Designing an antibody against a putative Maf/HAM1 pyrophosphatase

How can an antibody grip a surface where charged side chains, hydrophobic patches and exposed backbone lie side by side? Each needs a different partner, and burying a polar group without one costs energy. That is the problem posed by this site on a putative house-cleaning NTP pyrophosphatase from Glaciimonas.

The target sequence, possibly one domain of the protein: MNDTQNLPPLPDRLSVDPRSPYHNAAIFEHHVGIKLNDKERFDVEEYCISEGWIKVAAGKALDRNGNPLMTKVKGTVEAFYR

The starting antibody Fv: VH: EVQLVESGGGLVQPGGSLRLSCAASGFTGDLDKMHWVRQAPGKGLEWVGWIDTEFDYTDYADSVKGRFTISADTSKNTAYLQMNSLRAEDTAVYYCARWDGILDYWGQGTLVTVSS VL: DIQMTQSPSSLSASVGDRVTITCRASQDIDDYLAWYQQKPGKAPKLLIYSASTLQSGVPSRFSGSGSGTDFTLTISSLQPEDFATYYCQQDDIIPLTFGQGTKVEIK

Folding the sequences together gives this model.
């Protein structure tokens, strides 16, 4: 498949936040999927495979700037292109 | 108002089993995310484990892994802690607490005593 | 897992004193730190979250500061109802972890 052969490799750590050093705009031209413990998650803001976590909005509580509180959930992380 | 009520504590012999319940009331949403935290007499707080009912995900402290199981019945708005192979060091007050990014609601606790 | 270390383990103070309790995380947790107060026979009560945000209904004499690994809870003028045990807790990563507690006693 031509699209698969032209895809940048998915890194060990990746963030959707453009201000993050782990952001990669070329990757986000494509659809990225994330699994935690073999279950796909659709709420992932950042992942790290080697450290074994995903970063998600923790709940409905907000910080002082109105942004969701974030938390990391440990587990086996797998990233893939759809 | 918003309440969490633990029940099911009591005296049990080492190697025994006990099931704790955490009934939530006054919440307008799903049970969602619940944590269990314990406190041995005269000691500090120790995280036991949690359940995220949205993703059917649980995790446990190493000290209880393989012996304790957390589950929930969302139709009853209740979380459970099944404790098997109980040891003297499991003696504690067991709290449930709601997670909304913070542990903002706690139950009153239920005492579990593991003794011969 | 992230270890949380509180200092001191206990302290004695008088009503009106300024009290400072410190908490150190074994790794950077940004500002994902909460402080709890616990009185004997009661569940912990949330005082502060996100290191410095005061929970609703908590007196303004309580304040929190810090980020990264070093955090401080301050009680600006200790009141009789403030004699209790205080815990820090990180909520940056699950499993959640607590400090060992600081008991604040009357002098």
């Amino acid at each position: 498949m031509n699209d698969t052969q032209n895809l940048p490799p998915l890194p060990d750590r990746l963030s959707v936040d453009p201000r993050s050093p782990y952001h990669n705009a070329a990757i986000f031209e494509h659809h990225v999927g994330i699994k935690l413990n073999d279950k796909e998650r659709f709420d992932v803001e950042e992942y790290c495979i080697s450290e074994g976590w995903i970063k998600v909005a923790a709940g409905k509580a907000l910080d002082r700037n109105g942004n969701p509180l974030m938390t990391k959930v440990k587990g086996t992380v797998e990233a893939f292109y759809r | 108002e918003v309440q969490l009520v633990e029940s099911g504590g009591g005296l049990v012999q080492p190697g025994g089993s006990l099931r704790l319940s955490c009934a939530a009331s006054g919440f307008t949403g799903d049970l969602d995310k619940m944590h269990w935290v314990r406190q041995a007499p005269g000691k500090g707080l120790e995280w036991v484990g949690w359940i995220d009912t949205e993703f059917d995900y649980t995790d446990y402290a190493d000290s209880v892994k393989g012996r304790f199981t957390i589950s929930a019945d969302t139709s009853k708005n209740t979380a459970y802690l099944q404790m098997n192979s109980l040891r003297a060091e499991d003696t504690a007050v067991y709290y449930c607490a709601r997670w909304d990014g913070i542990l903002d609601y706690w139950g009153q606790g239920t005492l579990v005593t593991v003794s011969s | 897992d992230i270890q949380m270390t509180q200092s001191p383990s206990s302290l004695s103070a008088s009503v009106g004193d300024r009290v400072t309790i410190t908490c150190r995380a074994s790794q950077d947790i940004d500002d994902y730190l909460a402080w709890y107060q616990q009185k004997p026979g009661k569940a912990p009560k949330l005082l502060i979250y996100s290191a410095s945000t005061l929970q609703s209904g908590v007196p303004s004499r309580f304040s929190g500061s810090g980020s990264g690994t070093d955090f401080t809870l301050t009680i600006s003028s200790l009141q009789p109802e403030d004699f209790a045990t205080y815990y820090c807790q990180q909520d940056d990563i699950i499993p959640l972890t607590f400090g060992q507690g600081t008991k604040v006693e009357i002098k």

Antibody residues are marked HC (heavy chain) or LC (light chain), and unmarked residues are the target's. Numbering is sequential along each chain. All structures and binding effects here are computed and would need experiments to confirm them.

1. What do HC Trp99Leu in CDR-H3 and LC Ile94Lys in CDR-L3 do together? They are predicted to destabilize the complex greatly, and no reliable pose emerges. HC Trp99 rests on Ala58 and hydrogen-bonds to its backbone, a bond that leucine's side chain cannot make. LC Ile94 pairs backbones with Lys72, where another lysine might be repelled. Either edit could be responsible.

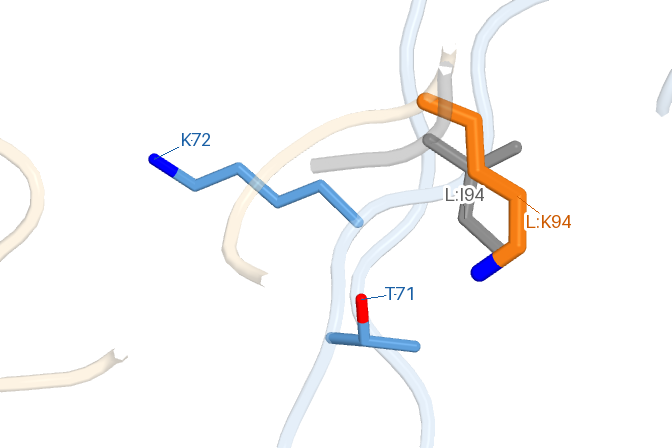
LC Ile94Lys laid onto the earlier pose near Thr71 and Lys72, with the old side chain gray, the new one orange and target residues blue. The close-ups each come from a single predicted structure, whose polar contacts are dashed; the description keeps to bonds found in a majority of the models.

2. How does LC Asp91Thr in CDR-L3 fare? It is expected to enhance affinity greatly and becomes the running best. Both residues hydrogen-bond to Thr71 through their own backbone. Elsewhere, HC Asp100 settles against Gly59 and HC Trp99 loses its bond to Ala58. These shifts hardly explain the gain; shedding a poorly paired charge may.

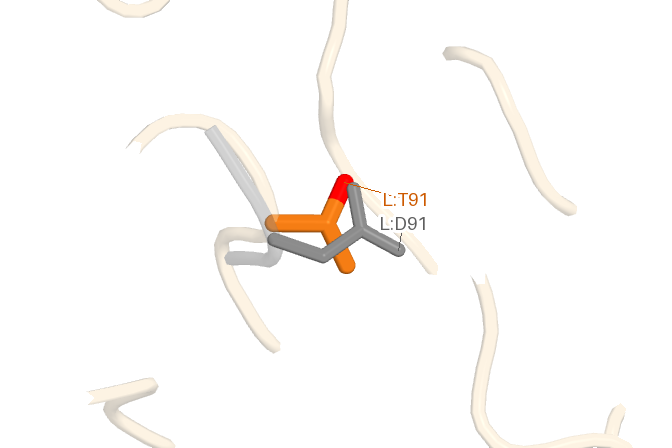
LC Asp91Thr, with no target residue near enough to draw.

3. What follows from HC Lys33Asn in CDR-H1? A large drop in affinity is expected. Lysine and asparagine both merely graze Ala58, so the contacts offer no explanation.

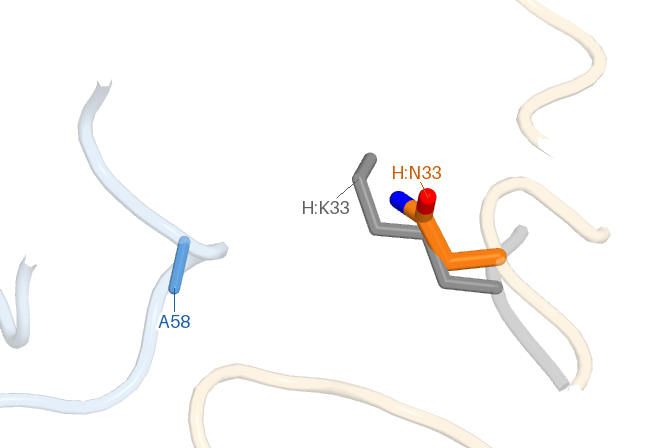
HC Lys33Asn beside Ala58.

4. Does HC Phe55Tyr in CDR-H2 make a difference? Predicted affinity is essentially unchanged, and phenylalanine stays. Tyrosine keeps the ring against Arg41, also touches Asp43, and hydrogen-bonds to Lys39 through its own backbone, all without evident benefit.

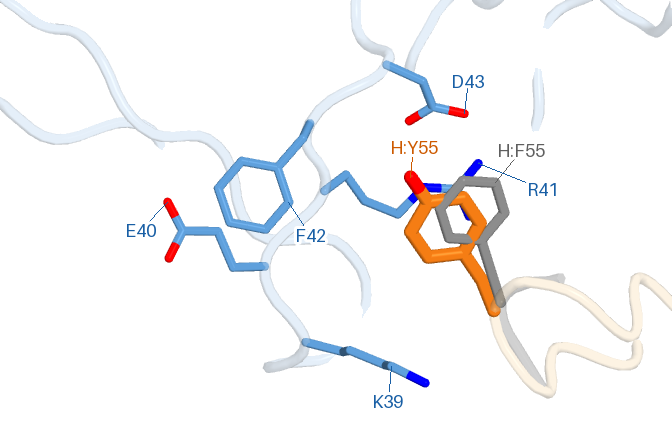
HC Phe55Tyr beside the stretch from Lys39 to Asp43.

5. What about LC Tyr32Phe in CDR-L1? This edit is predicted to destabilize the complex. Either ring lies against Met70. In the starting design the tyrosine also hydrogen-bonds to Met70's backbone, so its hydroxyl may matter, although that bond is not seen in the running best.

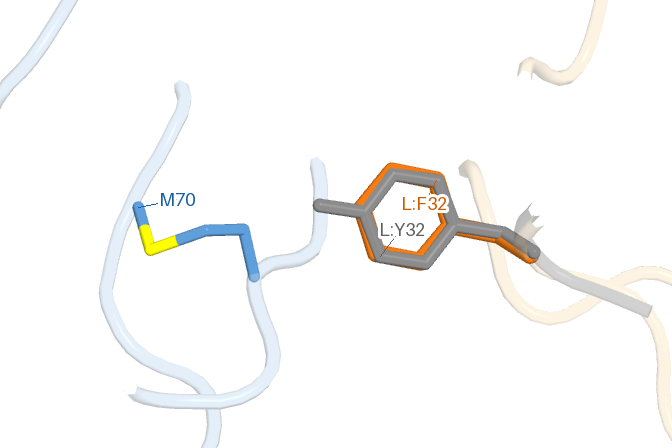
LC Tyr32Phe beside Met70.

6. What comes of pairing HC Gly29Asp in CDR-H1 with LC Ile94Phe? The pair is predicted to stabilize the complex, and both edits join the running best. HC Asp29 forms a salt bridge with Lys60, where glycine had no lasting contact. LC Phe94 keeps the backbone pairing with Lys72 and adds a ring against Thr71 and Val73. HC Trp99 also regains its Ala58 bond, and HC Asp100 trades other contacts for backbone pairing with Lys60 and Ala61. Both edits suit their surroundings, and the credit cannot be divided.

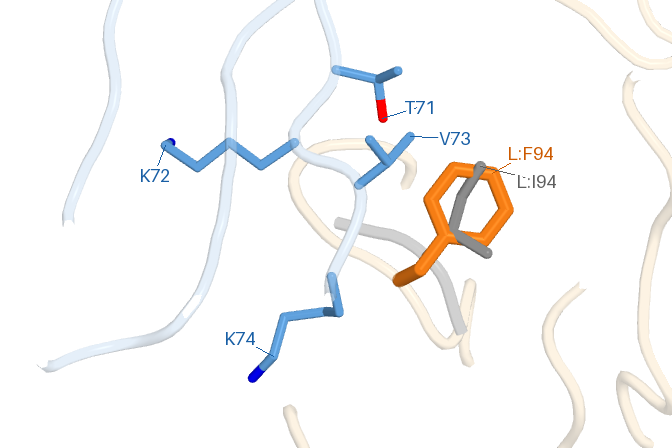
LC Ile94Phe beside Thr71, Lys72, Val73 and Lys74.

7. How does CDR-H3 respond to HC Gly101Thr? Affinity is expected to fall sharply. Glycine only brushes Ala58, Gly59 and Leu69. Threonine presses on Ala61, while HC Ile102 loses its contact there and HC Asp100 loses hydrogen bonds to Lys60 and Ala61. New salt bridges to Arg41 and Lys74 do not compensate. The loop probably needs glycine's small size or flexibility.

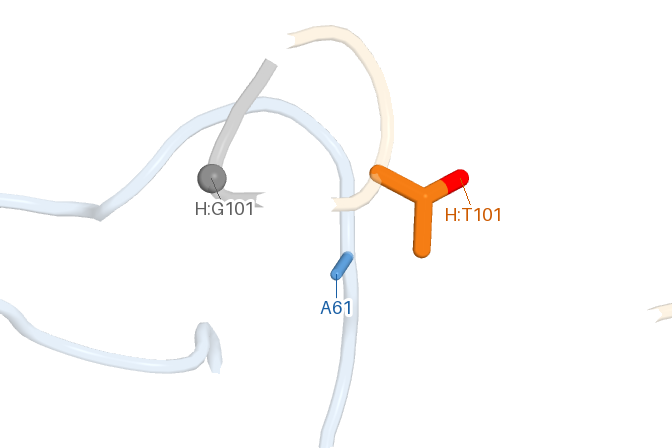
HC Gly101Thr near Ala61, with the old binder laid onto the new pose.

8. What happens with HC Asp56Leu in CDR-H2? Strong destabilization is predicted. The aspartate, salt-bridged to Lys39 in the starting design, now only grazes it, and leucine finds no steady partner. Yet the pose shifts: HC Trp50 leaves Val73, HC Phe55 leaves Arg41, HC Tyr57 leaves Leu36, and HC Asp52 approaches the like-charged Asp43. HC Asp56 may help position the whole loop.

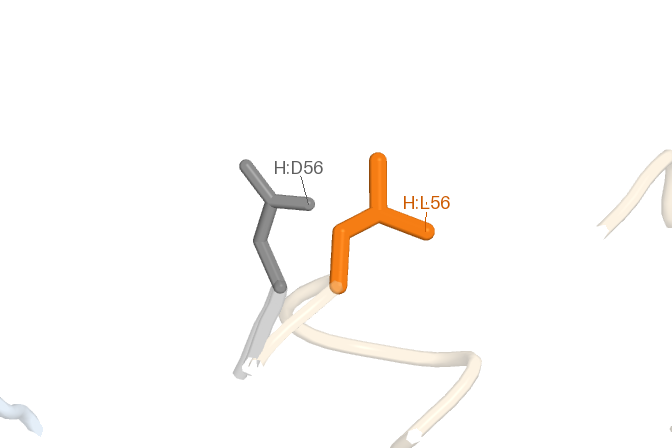
HC Asp56Leu, with the old binder laid onto the new pose and no target residue near enough to draw.

9. What is the effect of LC Tyr32Arg with LC Asp92Pro in CDR-L3? Together they are expected to reduce affinity greatly. Arginine hardly reaches Leu69 and Met70, which the ring covered. Proline contacts Ala58, Leu69 and Thr71, but it has neither charge nor backbone NH, and the salt bridge and backbone pairing with Lys72 disappear. LC Ile93 also leaves Trp53. Both edits plausibly contribute.

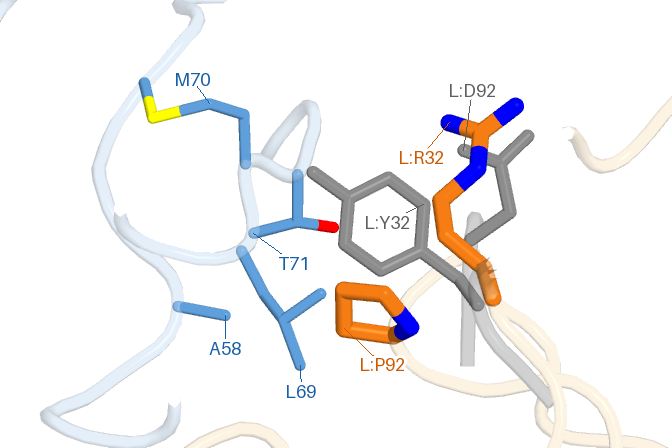
LC Asp92Pro and LC Tyr32Arg near Ala58, Leu69, Met70 and Thr71, with the old binder laid onto the new pose.

10. How do HC Ile102Thr in CDR-H3 and LC Ser50Ala in CDR-L2 perform? The predicted complex is much less stable. The smaller, more polar threonine gives up isoleucine's contact with Ala61, and HC Asp100 loses its backbone pairing with Lys60. Serine skims Asp63 and Leu69, and alanine only Leu69. Lost hydrophobic contact is a plausible cause, but neither edit is tested alone.

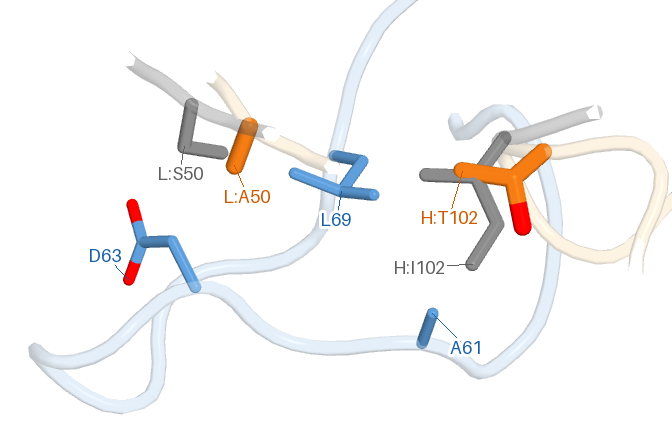
HC Ile102Thr and LC Ser50Ala with Ala61, Asp63 and Leu69.

11. And LC Ser50Pro combined with LC Leu96Thr in CDR-L3? These are predicted to destabilize the complex markedly. Proline loses serine's faint touch on Asp63, and LC position 96 has no steady target contact either way. LC Tyr32 gains a bond to Met70, but HC Asp100 loses its backbone pairing with Lys60 and Ala61, suggesting an indirect effect on loop support.

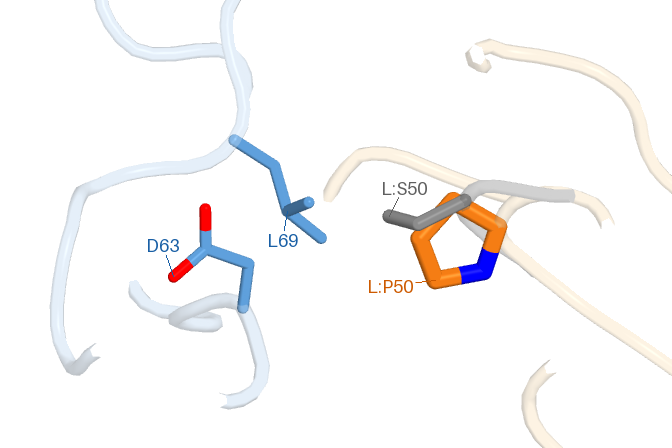
LC Ser50Pro near Asp63 and Leu69.

12. What does HC Asp56Trp do? A steep reduction in affinity is expected. The light touch on Lys39 goes, and the large ring finds no lasting partner. As with leucine, neighbors let go of Val73, Arg41 and Leu36 while HC Asp52 nears Asp43, again suggesting a positioning role for HC Asp56.

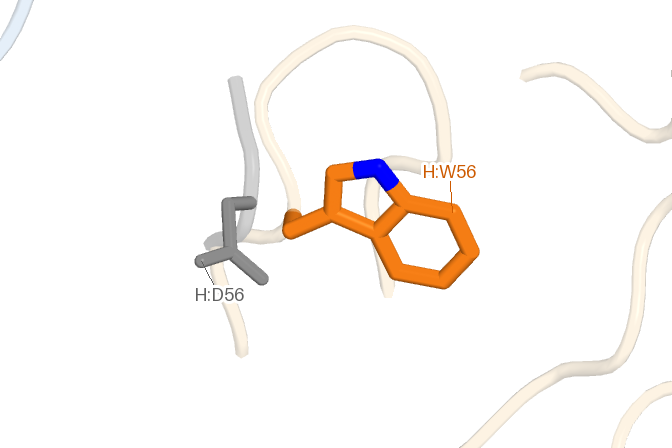
HC Asp56Trp, with the old binder laid onto the new pose and no target residue near enough to draw.

13. Where do HC Phe55Lys and HC Asp56Gly lead? They are predicted to destabilize the complex severely. Lysine only skims Phe42 and Asp43, replacing a ring that lay on Arg41 and Asp43. Glycine makes no steady contact, and the Val73 and Leu36 contacts vanish again. Since other replacements of HC Asp56 do this alone, the lysine's share is unclear.

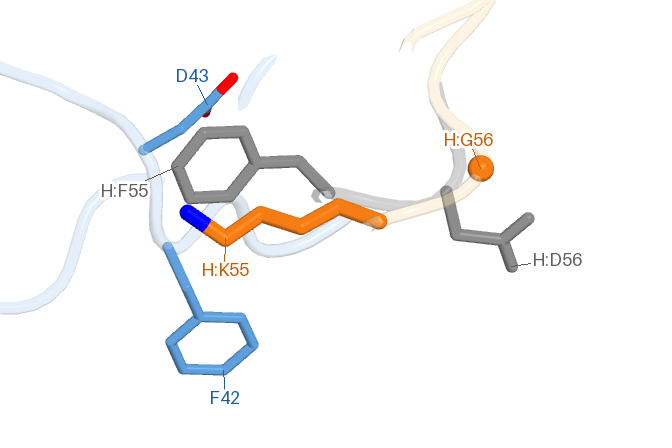
HC Phe55Lys and HC Asp56Gly near Phe42 and Asp43, with the old binder laid onto the new pose.

14. How does HC Lys33Ile turn out? Expected affinity falls greatly, with no dependable pose to inspect. Lysine scarcely touches Ala58, yet neither a polar nor a hydrophobic substitute serves. Its charge or reach may support nearby acidic loops, though the contacts do not show this.

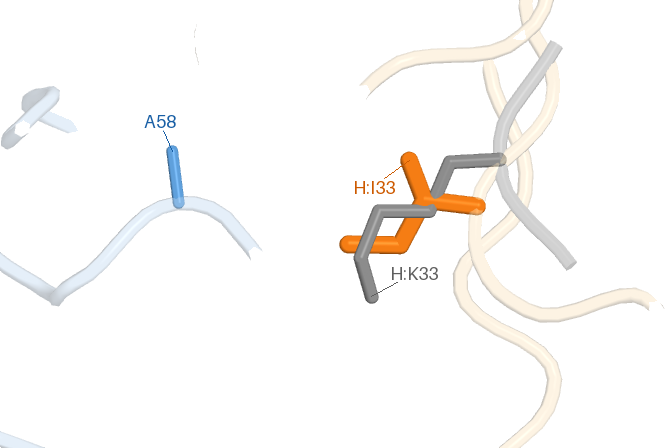
HC Lys33Ile beside Ala58.

15. What does HC Phe55Trp bring? Predicted stability is about the same, so the running best stands. Tryptophan keeps the contacts with Arg41 and Asp43, reaches Phe42 and hydrogen-bonds to Asp43. As with tyrosine, extra contacts bring no clear gain; any of these aromatic rings seems to suffice.

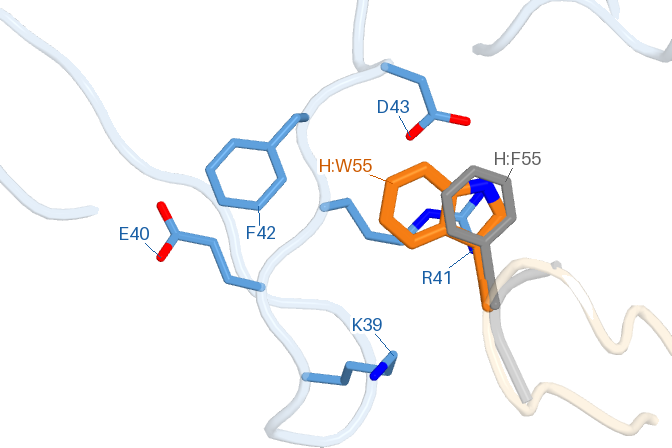
HC Phe55Trp beside the stretch from Lys39 to Asp43.

16. What results from HC Tyr57Leu in CDR-H2 with HC Trp99Phe? The pair is expected to reduce affinity drastically, and the pose is too uncertain to read. Tyrosine lies on Leu36 and bonds to Lys74's backbone, while tryptophan does both jobs at Ala58. Neither new side chain can hydrogen-bond, which may explain the loss, but their effects cannot be separated.

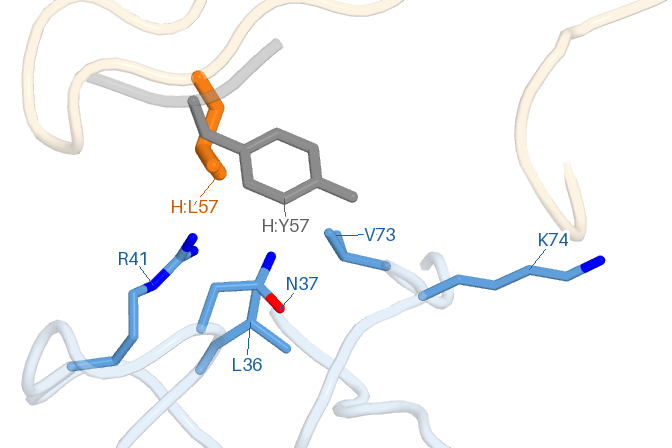
HC Tyr57Leu near Leu36, Arg41, Val73 and Lys74.

17. How about LC Asp92Gln? It is predicted to destabilize the complex substantially. Glutamine keeps the backbone pairing with Lys72 and adds a backbone bond to Thr71, but cannot form the salt bridge. HC Asp100 also shifts toward Ala61. With proline likewise losing the bridge, the negative charge looks important.

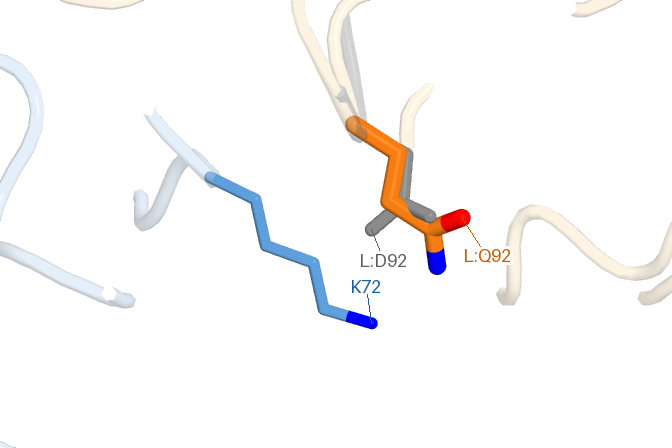
LC Asp92Gln beside Lys72.

18. What do HC Asp100Gly and LC Phe94Val produce? A large reduction in affinity is expected. Glycine keeps the backbone pairing with Ala61 but loses aspartate's hold on Lys60. Valine still pairs with Lys72 but no longer covers Thr71 and Val73. Both edits strip away side-chain contacts, and new salt bridges to Arg41 and Lys74 do not make up for them.

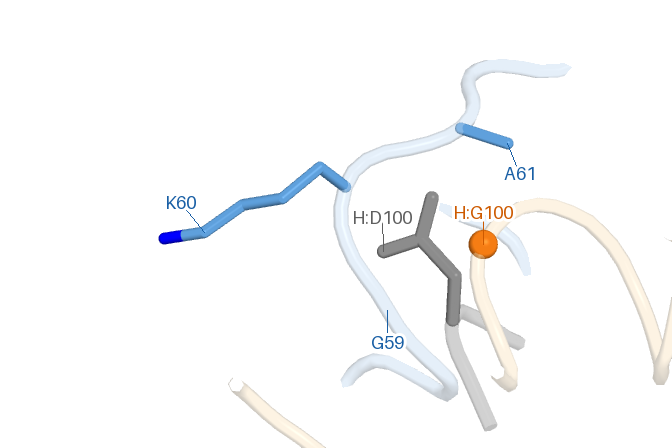
HC Asp100Gly beside Gly59, Lys60 and Ala61.

The overall best comes from trial 6 and carries LC Asp91Thr, HC Gly29Asp and LC Ile94Phe. It is expected to enhance affinity greatly over the start, and its interface is modelled with confidence.

The final sequences: VH: EVQLVESGGGLVQPGGSLRLSCAASGFTDDLDKMHWVRQAPGKGLEWVGWIDTEFDYTDYADSVKGRFTISADTSKNTAYLQMNSLRAEDTAVYYCARWDGILDYWGQGTLVTVSS VL: DIQMTQSPSSLSASVGDRVTITCRASQDIDDYLAWYQQKPGKAPKLLIYSASTLQSGVPSRFSGSGSGTDFTLTISSLQPEDFATYYCQQTDIFPLTFGQGTKVEIK

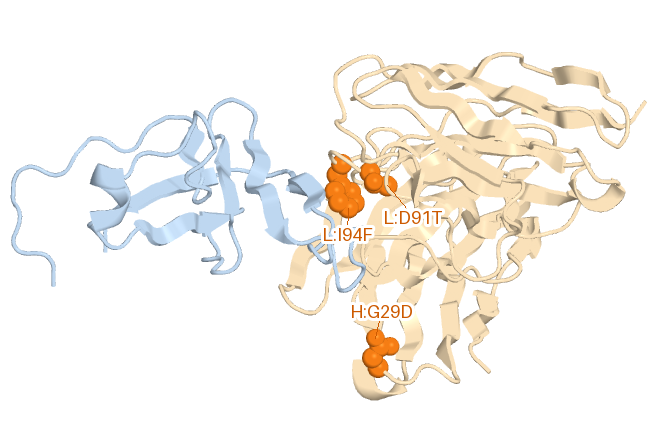
The final complex, with the target pale blue, the binder pale orange and side chains that differ from the start as orange spheres.

The predictions favor a binder that pairs with exposed target backbone in two regions. Along Thr71 to Lys74, they favor neutral threonine at LC 91 and an acid at LC 92 for Lys72, with hydrophobic LC Ile93 and LC Phe94 alongside. Along Ala58 to Ala61, they favor HC Trp99, HC Asp100, a glycine at HC 101 and hydrophobic HC Ile102, with HC Asp29 meeting Lys60. Support for several of these comes only from paired edits or modelled contacts.

Aromatic rings complete the predicted interface: LC Tyr32 on Leu69 and Met70, HC Trp50 on Val73, HC Tyr57 on Leu36, and phenylalanine, tyrosine or tryptophan at HC 55 against Arg41. The predictions argue against removing the LC 32 hydroxyl, neutralizing LC Asp92, crowding HC 101, or replacing HC Lys33 or HC Asp56, which appear to matter far more than their faint contacts suggest.